The starting design was a helical minibinder of 94 residues directed at a DUF3299 domain-containing protein from Flavobacteriaceae.

Target sequence: MKTNLIIAILLCWFSATALGQQKITWKTLSDVSFADEYFPEEDTYFLTPTFGASLHKLQNVEIIIKGYILNIDPSSRVYLVSENPMASCFFCGMGGPETIMEVRFTKKLSFKTDDIVTITGTFKLNGDDINHCNYILENATGRLENN

Starting sequence: SKILLLIELLEDLLEKVKEEKEEKGDDDDDDIDDAISFIEFLIEMLEKNPDMSPEQIEFFMQFIIRIYASNHGGKDEIAKILLEVIEEFMKKVQ

The two are predicted to dock like this:
Amino acid sequence: MKTNLIIAILLCWFSATALGQQKITWKTLSDVSFADEYFPEEDTYFLTPTFGASLHKLQNVEIIIKGYILNIDPSSRVYLVSENPMASCFFCGMGGPETIMEVRFTKKLSFKTDDIVTITGTFKLNGDDINHCNYILENATGRLENN
Amino acid sequence: SKILLLIELLEDLLEKVKEEKEEKGDDDDDDIDDAISFIEFLIEMLEKNPDMSPEQIEFFMQFIIRIYASNHGGKDEIAKILLEVIEEFMKKVQ
């Protein structure tokens, strides 16, 4: 009797710890809509996101995603990661803001533009700061994928 | 084309920044090296996408420059100069 209860408690405990990381795709990140809004302080328009329920559930969750590096700042720990290579990325007029993310690594790395990487980090939504991407990974780690 | 004007303006800026680096010698100022790399990235991005409209160029360039500047505490002089170059470009093509 008591031995079966201990096993049941351990199984519940073990299951709870297995929910710490979630593998996502860029299709997951497409659960968002955008509206053009005028920002008088900047005298310009920005795409203001409305995030879907599936994205709100990912706030502060450790996630895993694969994408292409855009190395805009080689001396920093911050990289952009894109669904597509640089020539087909958001900044080249292809796809929307949901196809890029800002990744803040825990250490300085030496990834090059168009490297394919698998990244793990804490997912954050950004709907109101126009100087950052809509998706941010904090405390991130990453590894280069082989060709 | 209109994008070639912006590429020329950025190439002129890149040359000036490279000349400044040479005048300072083997300075350990990572900001100059980062600026050179960022300007080179911007030129490559524009060269690979020659069909962007001036409005697309302004939007995407301003956004990526602002992201770059936020990583330098918003005090990066090259980011301010780049935003001015984009403004000058837009005036010339409109």
């Amino acid at each position: 009797m008591k031995t079966n209860l201990i096993i049941a408690i351990l199984l519940c405990w073990f299951s709870a710890t297995a929910l710490g990381q979630q593998k996502i795709t860029w299709k997951t990140l497409s659960d968002v809509s955008f509206a053009d809004e005028y920002f008088p302080e900047e005298d310009t328009y920005f795409l203001t996101p409305t995030f879907g329920a599936s994205l709100h559930k990912l706030q502060n969750v450790e996630i895993i995603i694969k994408g292409y590096i855009l190395n805009i700042d080689p001396s920093s720990r911050v990289y952009l990661v894109s669904e597509n290579p640089m020539a087909s990325c958001f900044f080249c007029g292809m796809g929307g803001p949901e196809t890029i993310m800002e990744v803040r690594f825990t250490k300085k790395l030496s990834f090059k533009t168009d490297d394919i990487v698998t990244i793990t980090g804490t997912f954050k939504l950004n709907g109101d700061d126009i100087n950052h991407c809509n998706y941010i990974l904090e405390n991130a780690t990453g590894r280069l994928e082989n060709n | 084309s209109k994008i070639l004007l912006l590429i020329e303006l950025l190439e002129d800026l890149l040359e000036k920044v490279k000349e400044e680096k040479e005048e300072k010698g083997d300075d350990d100022d990572d900001d100059i090296d980062d600026a050179i790399s960022f300007i080179e990235f911007l030129i490559e991005m524009l060269e690979k996408n020659p069909d962007m409209s001036p409005e697309q160029i302004e939007f995407f360039m301003q956004f990526i420059i602002r992201i770059y500047a936020s990583n330098h505490g918003g005090k990066d002089e090259i980011a301010k100069i780049l935003l001015e170059v984009i403004e000058e470009f837009m005036k010339k093509v409109q």

The binder rested on its second and third helices. Its F38, F41 and I64 covered target I72, while M45, F59, F60 and F63 surrounded the target loop bearing F90 and F91. Binder D34, S70 and H72 hydrogen-bonded to target S75, N131 and D73, respectively. All structures were predicted, and every binding outcome was computed from them rather than measured.

## Mutant 1

N49M/Y68I/S70G was predicted to bind far worse than the starting design. Glycine gave up the hydrogen bond from binder S70 to the backbone of target N131. M49 shifted from target C92 to F91, and the smaller I68 touched target I72 as well as D73. Binder S37 and F38 also lost their packing, suggesting a disturbance beyond the mutated sites.

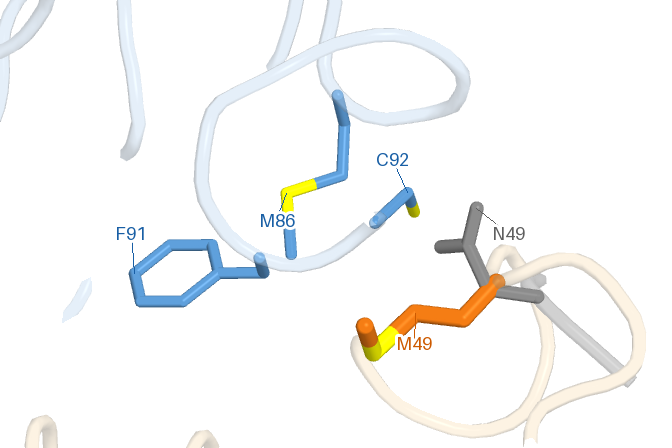
N49M near target M86, F91 and C92, with the old binder overlaid on the new pose (old side chain gray, new orange, target residues blue). These views use one predicted model apiece and draw its polar contacts as dashes; the text counts only contacts that most of the models share.

## Mutant 2

M52F/F60M was inferior by the score. In the binder's loop, F52 lay against target C92 as methionine had. On helix 3, M60 retained target F91 but lost F90 and G93. That reduced coverage may have contributed, although the mutations were not separated.

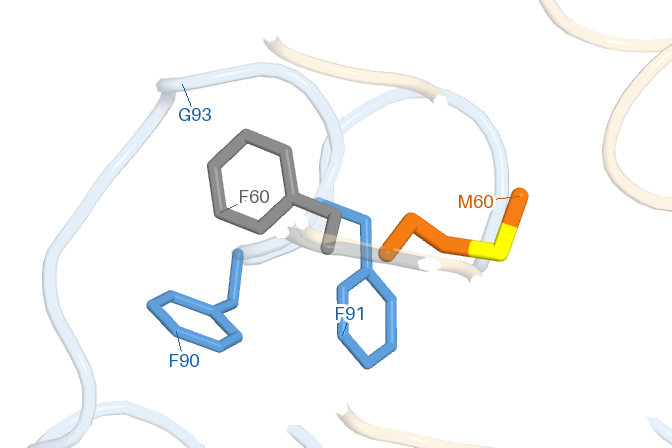
F60M with target F90, F91 and G93.

## Mutant 3

F41Y/H72M was predicted to impair binding severely. Y41 kept the phenylalanine's contacts with target I72 and M86, but brought a hydroxyl to this nonpolar patch. M72 still touched target D73 without being able to replace the histidine's hydrogen bond. Either change could have been costly.

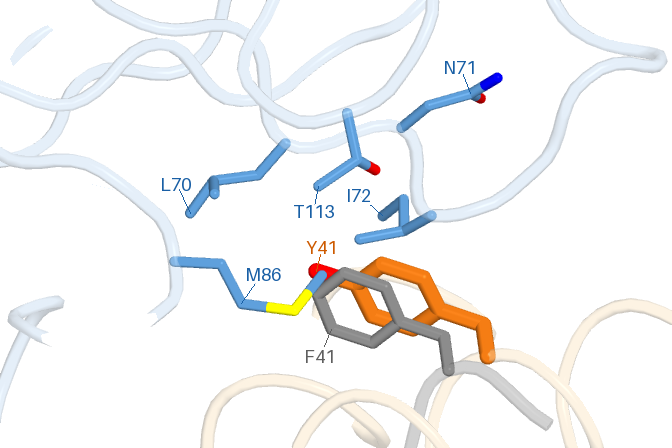
F41Y with target L70, N71, I72, M86 and T113.

## Mutant 4

I57V/F63Y was predicted to improve binding and became the working design. Both positions lay on helix 3. Residue 57 had no persistent target contact before or after, and Y63 packed against target F90 and F91 just as phenylalanine had. The contacts did not explain the gain.

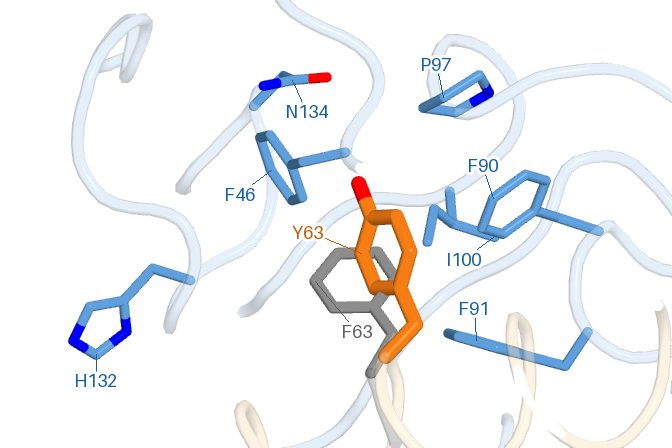
F63Y amid target F46, F90, F91, P97, I100, H132 and N134.

## Mutant 5

F41R/F60Y was predicted to destabilize the complex greatly. R41 hydrogen-bonded to the backbone of target N71 but abandoned the packing on L70, I72 and M86, a hydrophobic surface probably ill suited to a charge. Y60 kept target F91 and exchanged F90 and G93 for a hydrogen bond to the G95 backbone.

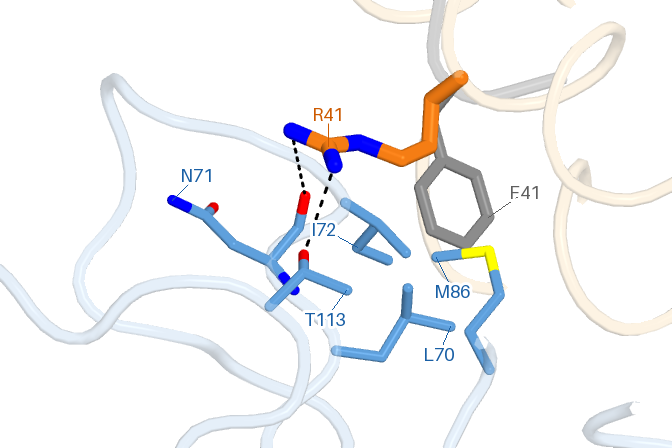
F41R with target L70, N71, I72, M86 and T113.

## Mutant 6

F41H/N71R was predicted to bind much more weakly. H41 retained target I72 and M86, lost L70, and hydrogen-bonded to T113 and the N71 backbone. On helix 3, binder R71 added target D73 to its contact with V78. The extra polar groups may not have repaid the cost of shedding water beside nonpolar residues.

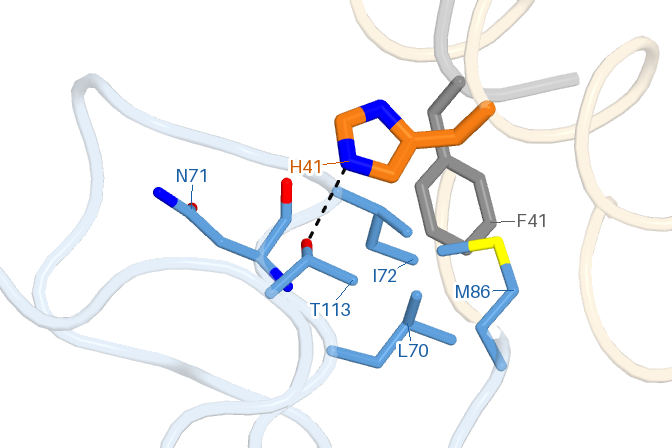
F41H with target L70, N71, I72, M86 and T113.

## Mutant 7

K48F/N49Q was superior by the score, and both mutations were carried forward. At the end of helix 2, F48 kept the lysine's contacts with target M86 and A87 and extended to C92. Q49 stayed on target C92 and gained a hydrogen bond to the F91 backbone, although binder M52 lost its packing on C92. An uncharged ring and a longer amide plausibly complemented this loop better.

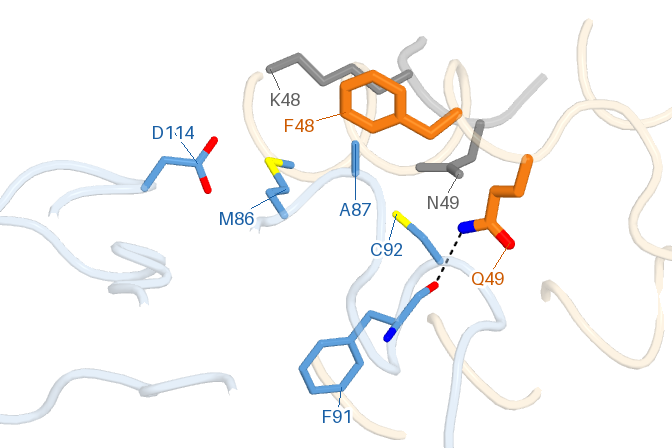
K48F and N49Q with target M86, A87, F91, C92 and D114.

## Mutant 8

F38I/I64F was predicted to bind worse than the working design. On helix 2, I38 only grazed target I72, where phenylalanine had packed. F64 preserved the isoleucine's contacts with target I72 and F91, so its added bulk found no new partner and may have fitted less comfortably.

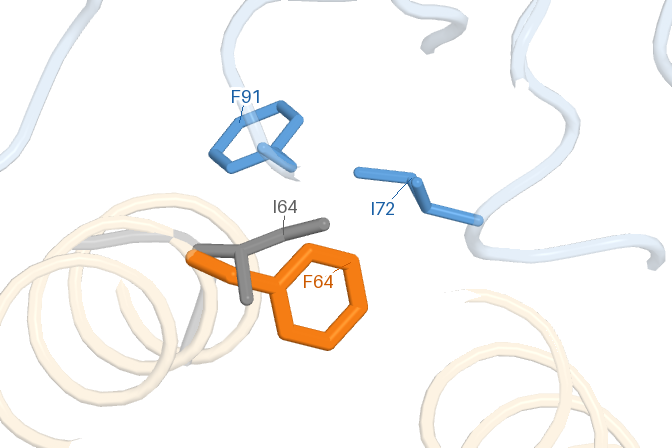
I64F with target I72 and F91.

## Mutant 9

For D34E/I64L/N71E, the prediction was a large impairment of binding. E34 remained near the like charge of target D73 and kept a hydrogen bond to S75, but not the one to its backbone. L64 lost target I72 and F91. Binder E71 formed a salt bridge with target R104, yet replaced a hydrogen bond to E102 with a likely repulsion. Lost packing and crowded negative charges probably outweighed that bridge.

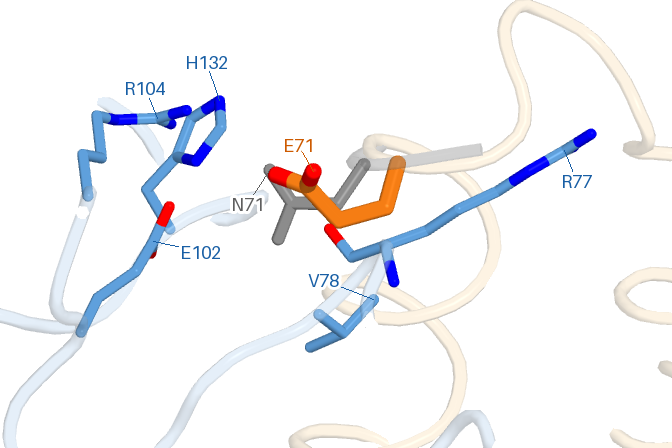
N71E with target R77, V78, E102, R104 and H132.

## Mutant 10

D30E/S37H/N71I was predicted to bind more tightly and became the working design. Where aspartate had made no lasting contact, E30 reached target S75 and formed a salt bridge with K108. H37 kept target P74, added packing on N71 and I72, and hydrogen-bonded to the N71 backbone. Binder I71 surrendered the hydrogen bond to target E102 but spread from V78 onto I72 and D73. Fuller coverage around target I72 was a plausible benefit, though no mutation was tested alone.

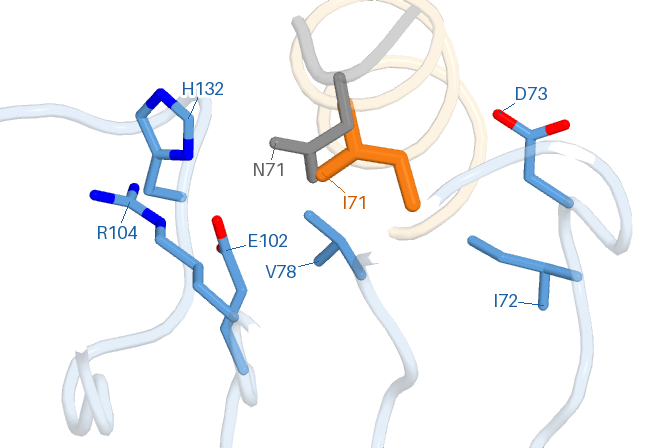
N71I with target I72, D73, V78, E102, R104 and H132.

## Mutant 11

E30L/F38L/F60Y left predicted binding about the same and was not retained. L30 lost target S75 and K108, L38 scarcely reached target I72, and Y60 preserved the contacts with target F90, F91 and G93. The salt bridge and the ring at binder 38 thus appeared dispensable. Tolerance of Y60 here also pointed toward F41R as the main liability in mutant 5.

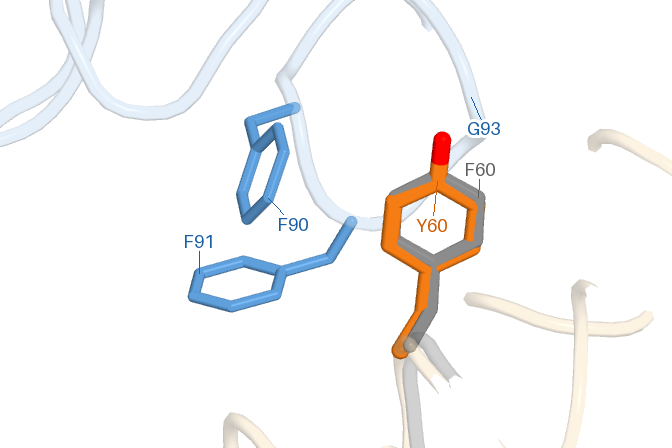
F60Y with target F90, F91 and G93.

## Mutant 12

H37R/M52Q/I64D was far inferior by the score. R37 held only target P74, losing the histidine's hydrogen bond and its packing on N71 and I72. Q52 hydrogen-bonded to the backbone of target C92, which methionine had merely brushed. D64 lost target I72 and set a carboxylate against F91, probably an expensive place to bury a charge.

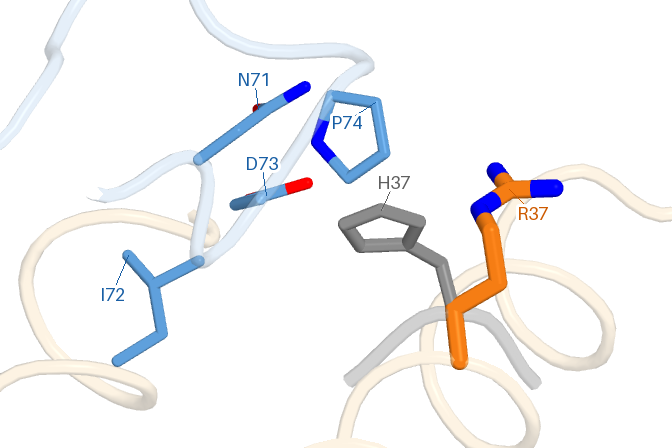
H37R with target N71, I72, D73 and P74.

## Mutant 13

I67Y/H72N was predicted to destabilize the complex. On helix 3, Y67 kept target L80 and traded H132 for I72, E102 and C133. N72 preserved the hydrogen bond to target D73 but not the packing. Binder R66 lost target I130 and binder I71 lost target I72, hinting that the larger ring displaced its neighbors.

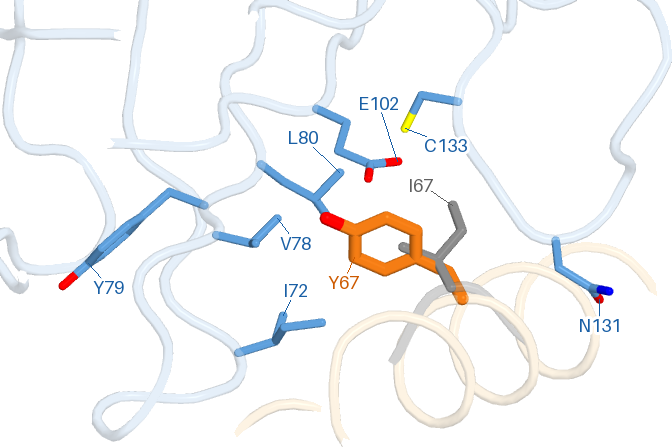
I67Y with target I72, V78, Y79, L80, E102, N131 and C133.

## Mutant 14

With E30M/F59R/I64T, the binder was predicted to bind more weakly. M30 lost target S75 and K108. R59 left target L47 for packing on Y45 and a salt bridge with D36, while the smaller, polar T64 kept target F91 but lost I72. Since mutant 11 had tolerated losing the same contacts at position 30, the helix 3 mutations were the likelier cause.

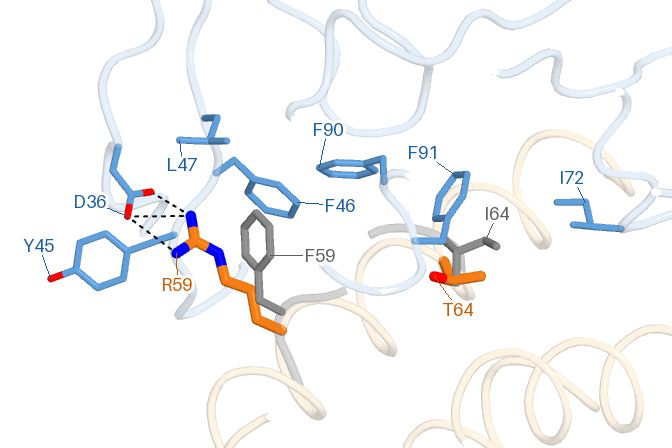
F59R and I64T with target D36, Y45, F46, L47, I72, F90 and F91.

## Mutant 15

E30D/F41I/F60P was roughly equivalent by the score and was not adopted. D30 lost the salt bridge to target K108, and I41 kept target M86 but not N71 or I72. P60 retained target F90 and F91 while losing G93, although proline usually strains a helix. Binder F59 gained target F46 and F90, and M52 packed on C92 again, perhaps compensating.

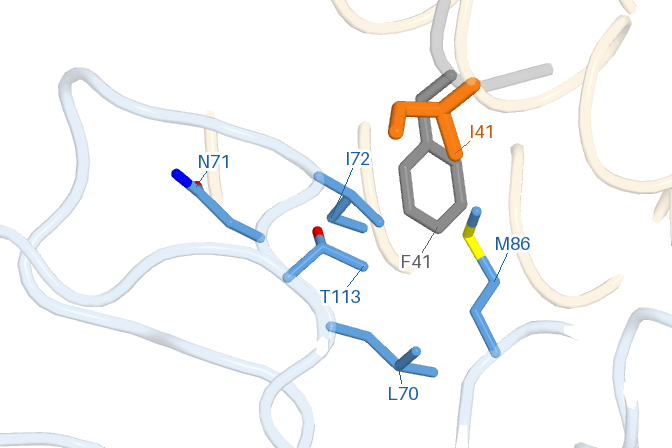
F41I with target L70, N71, I72, M86 and T113.

## The final design and the target's preferences

Mutant 10 was the best overall, carrying D30E/S37H/K48F/N49Q/I57V/F63Y/N71I. It was predicted to bind far better than the starting design, with a confidently modelled interface.

Final sequence: SKILLLIELLEDLLEKVKEEKEEKGDDDDEDIDDAIHFIEFLIEMLEFQPDMSPEQVEFFMQYIIRIYASIHGGKDEIAKILLEVIEEFMKKVQ

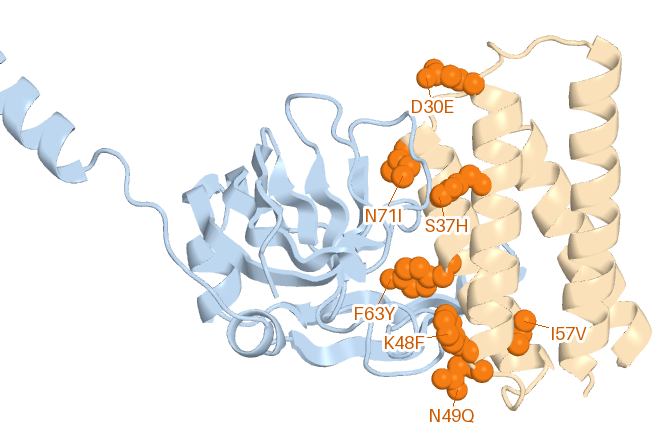
The final complex, with the target pale blue, the binder pale orange and side chains differing from the start as orange spheres.

The predictions favored nonpolar coverage of target I72, M86, F90 and F91. Binder position 41 suited phenylalanine and tolerated isoleucine, whereas tyrosine, histidine and arginine appeared only in much poorer mutants. Every mutant replacing binder I64, which spanned target I72 and F91, also fared worse. Binder positions 30, 38 and 60 were more forgiving.

The gains came with binder F48 and Q49 against the target's M86–C92 stretch, Y63 over its F90 and F91, and H37 and I71 around its I72. Keeping binder F59, I67, S70 and H72 was also favored, the last two for hydrogen bonds to target N131 and D73. Because mutations came in groups, these assignments remained inferences. Overall, the predictions argued against polar or charged side chains at binder 41 and 64, charge at binder 71, and sacrificing hydrophobic packing for a new salt bridge or hydrogen bond.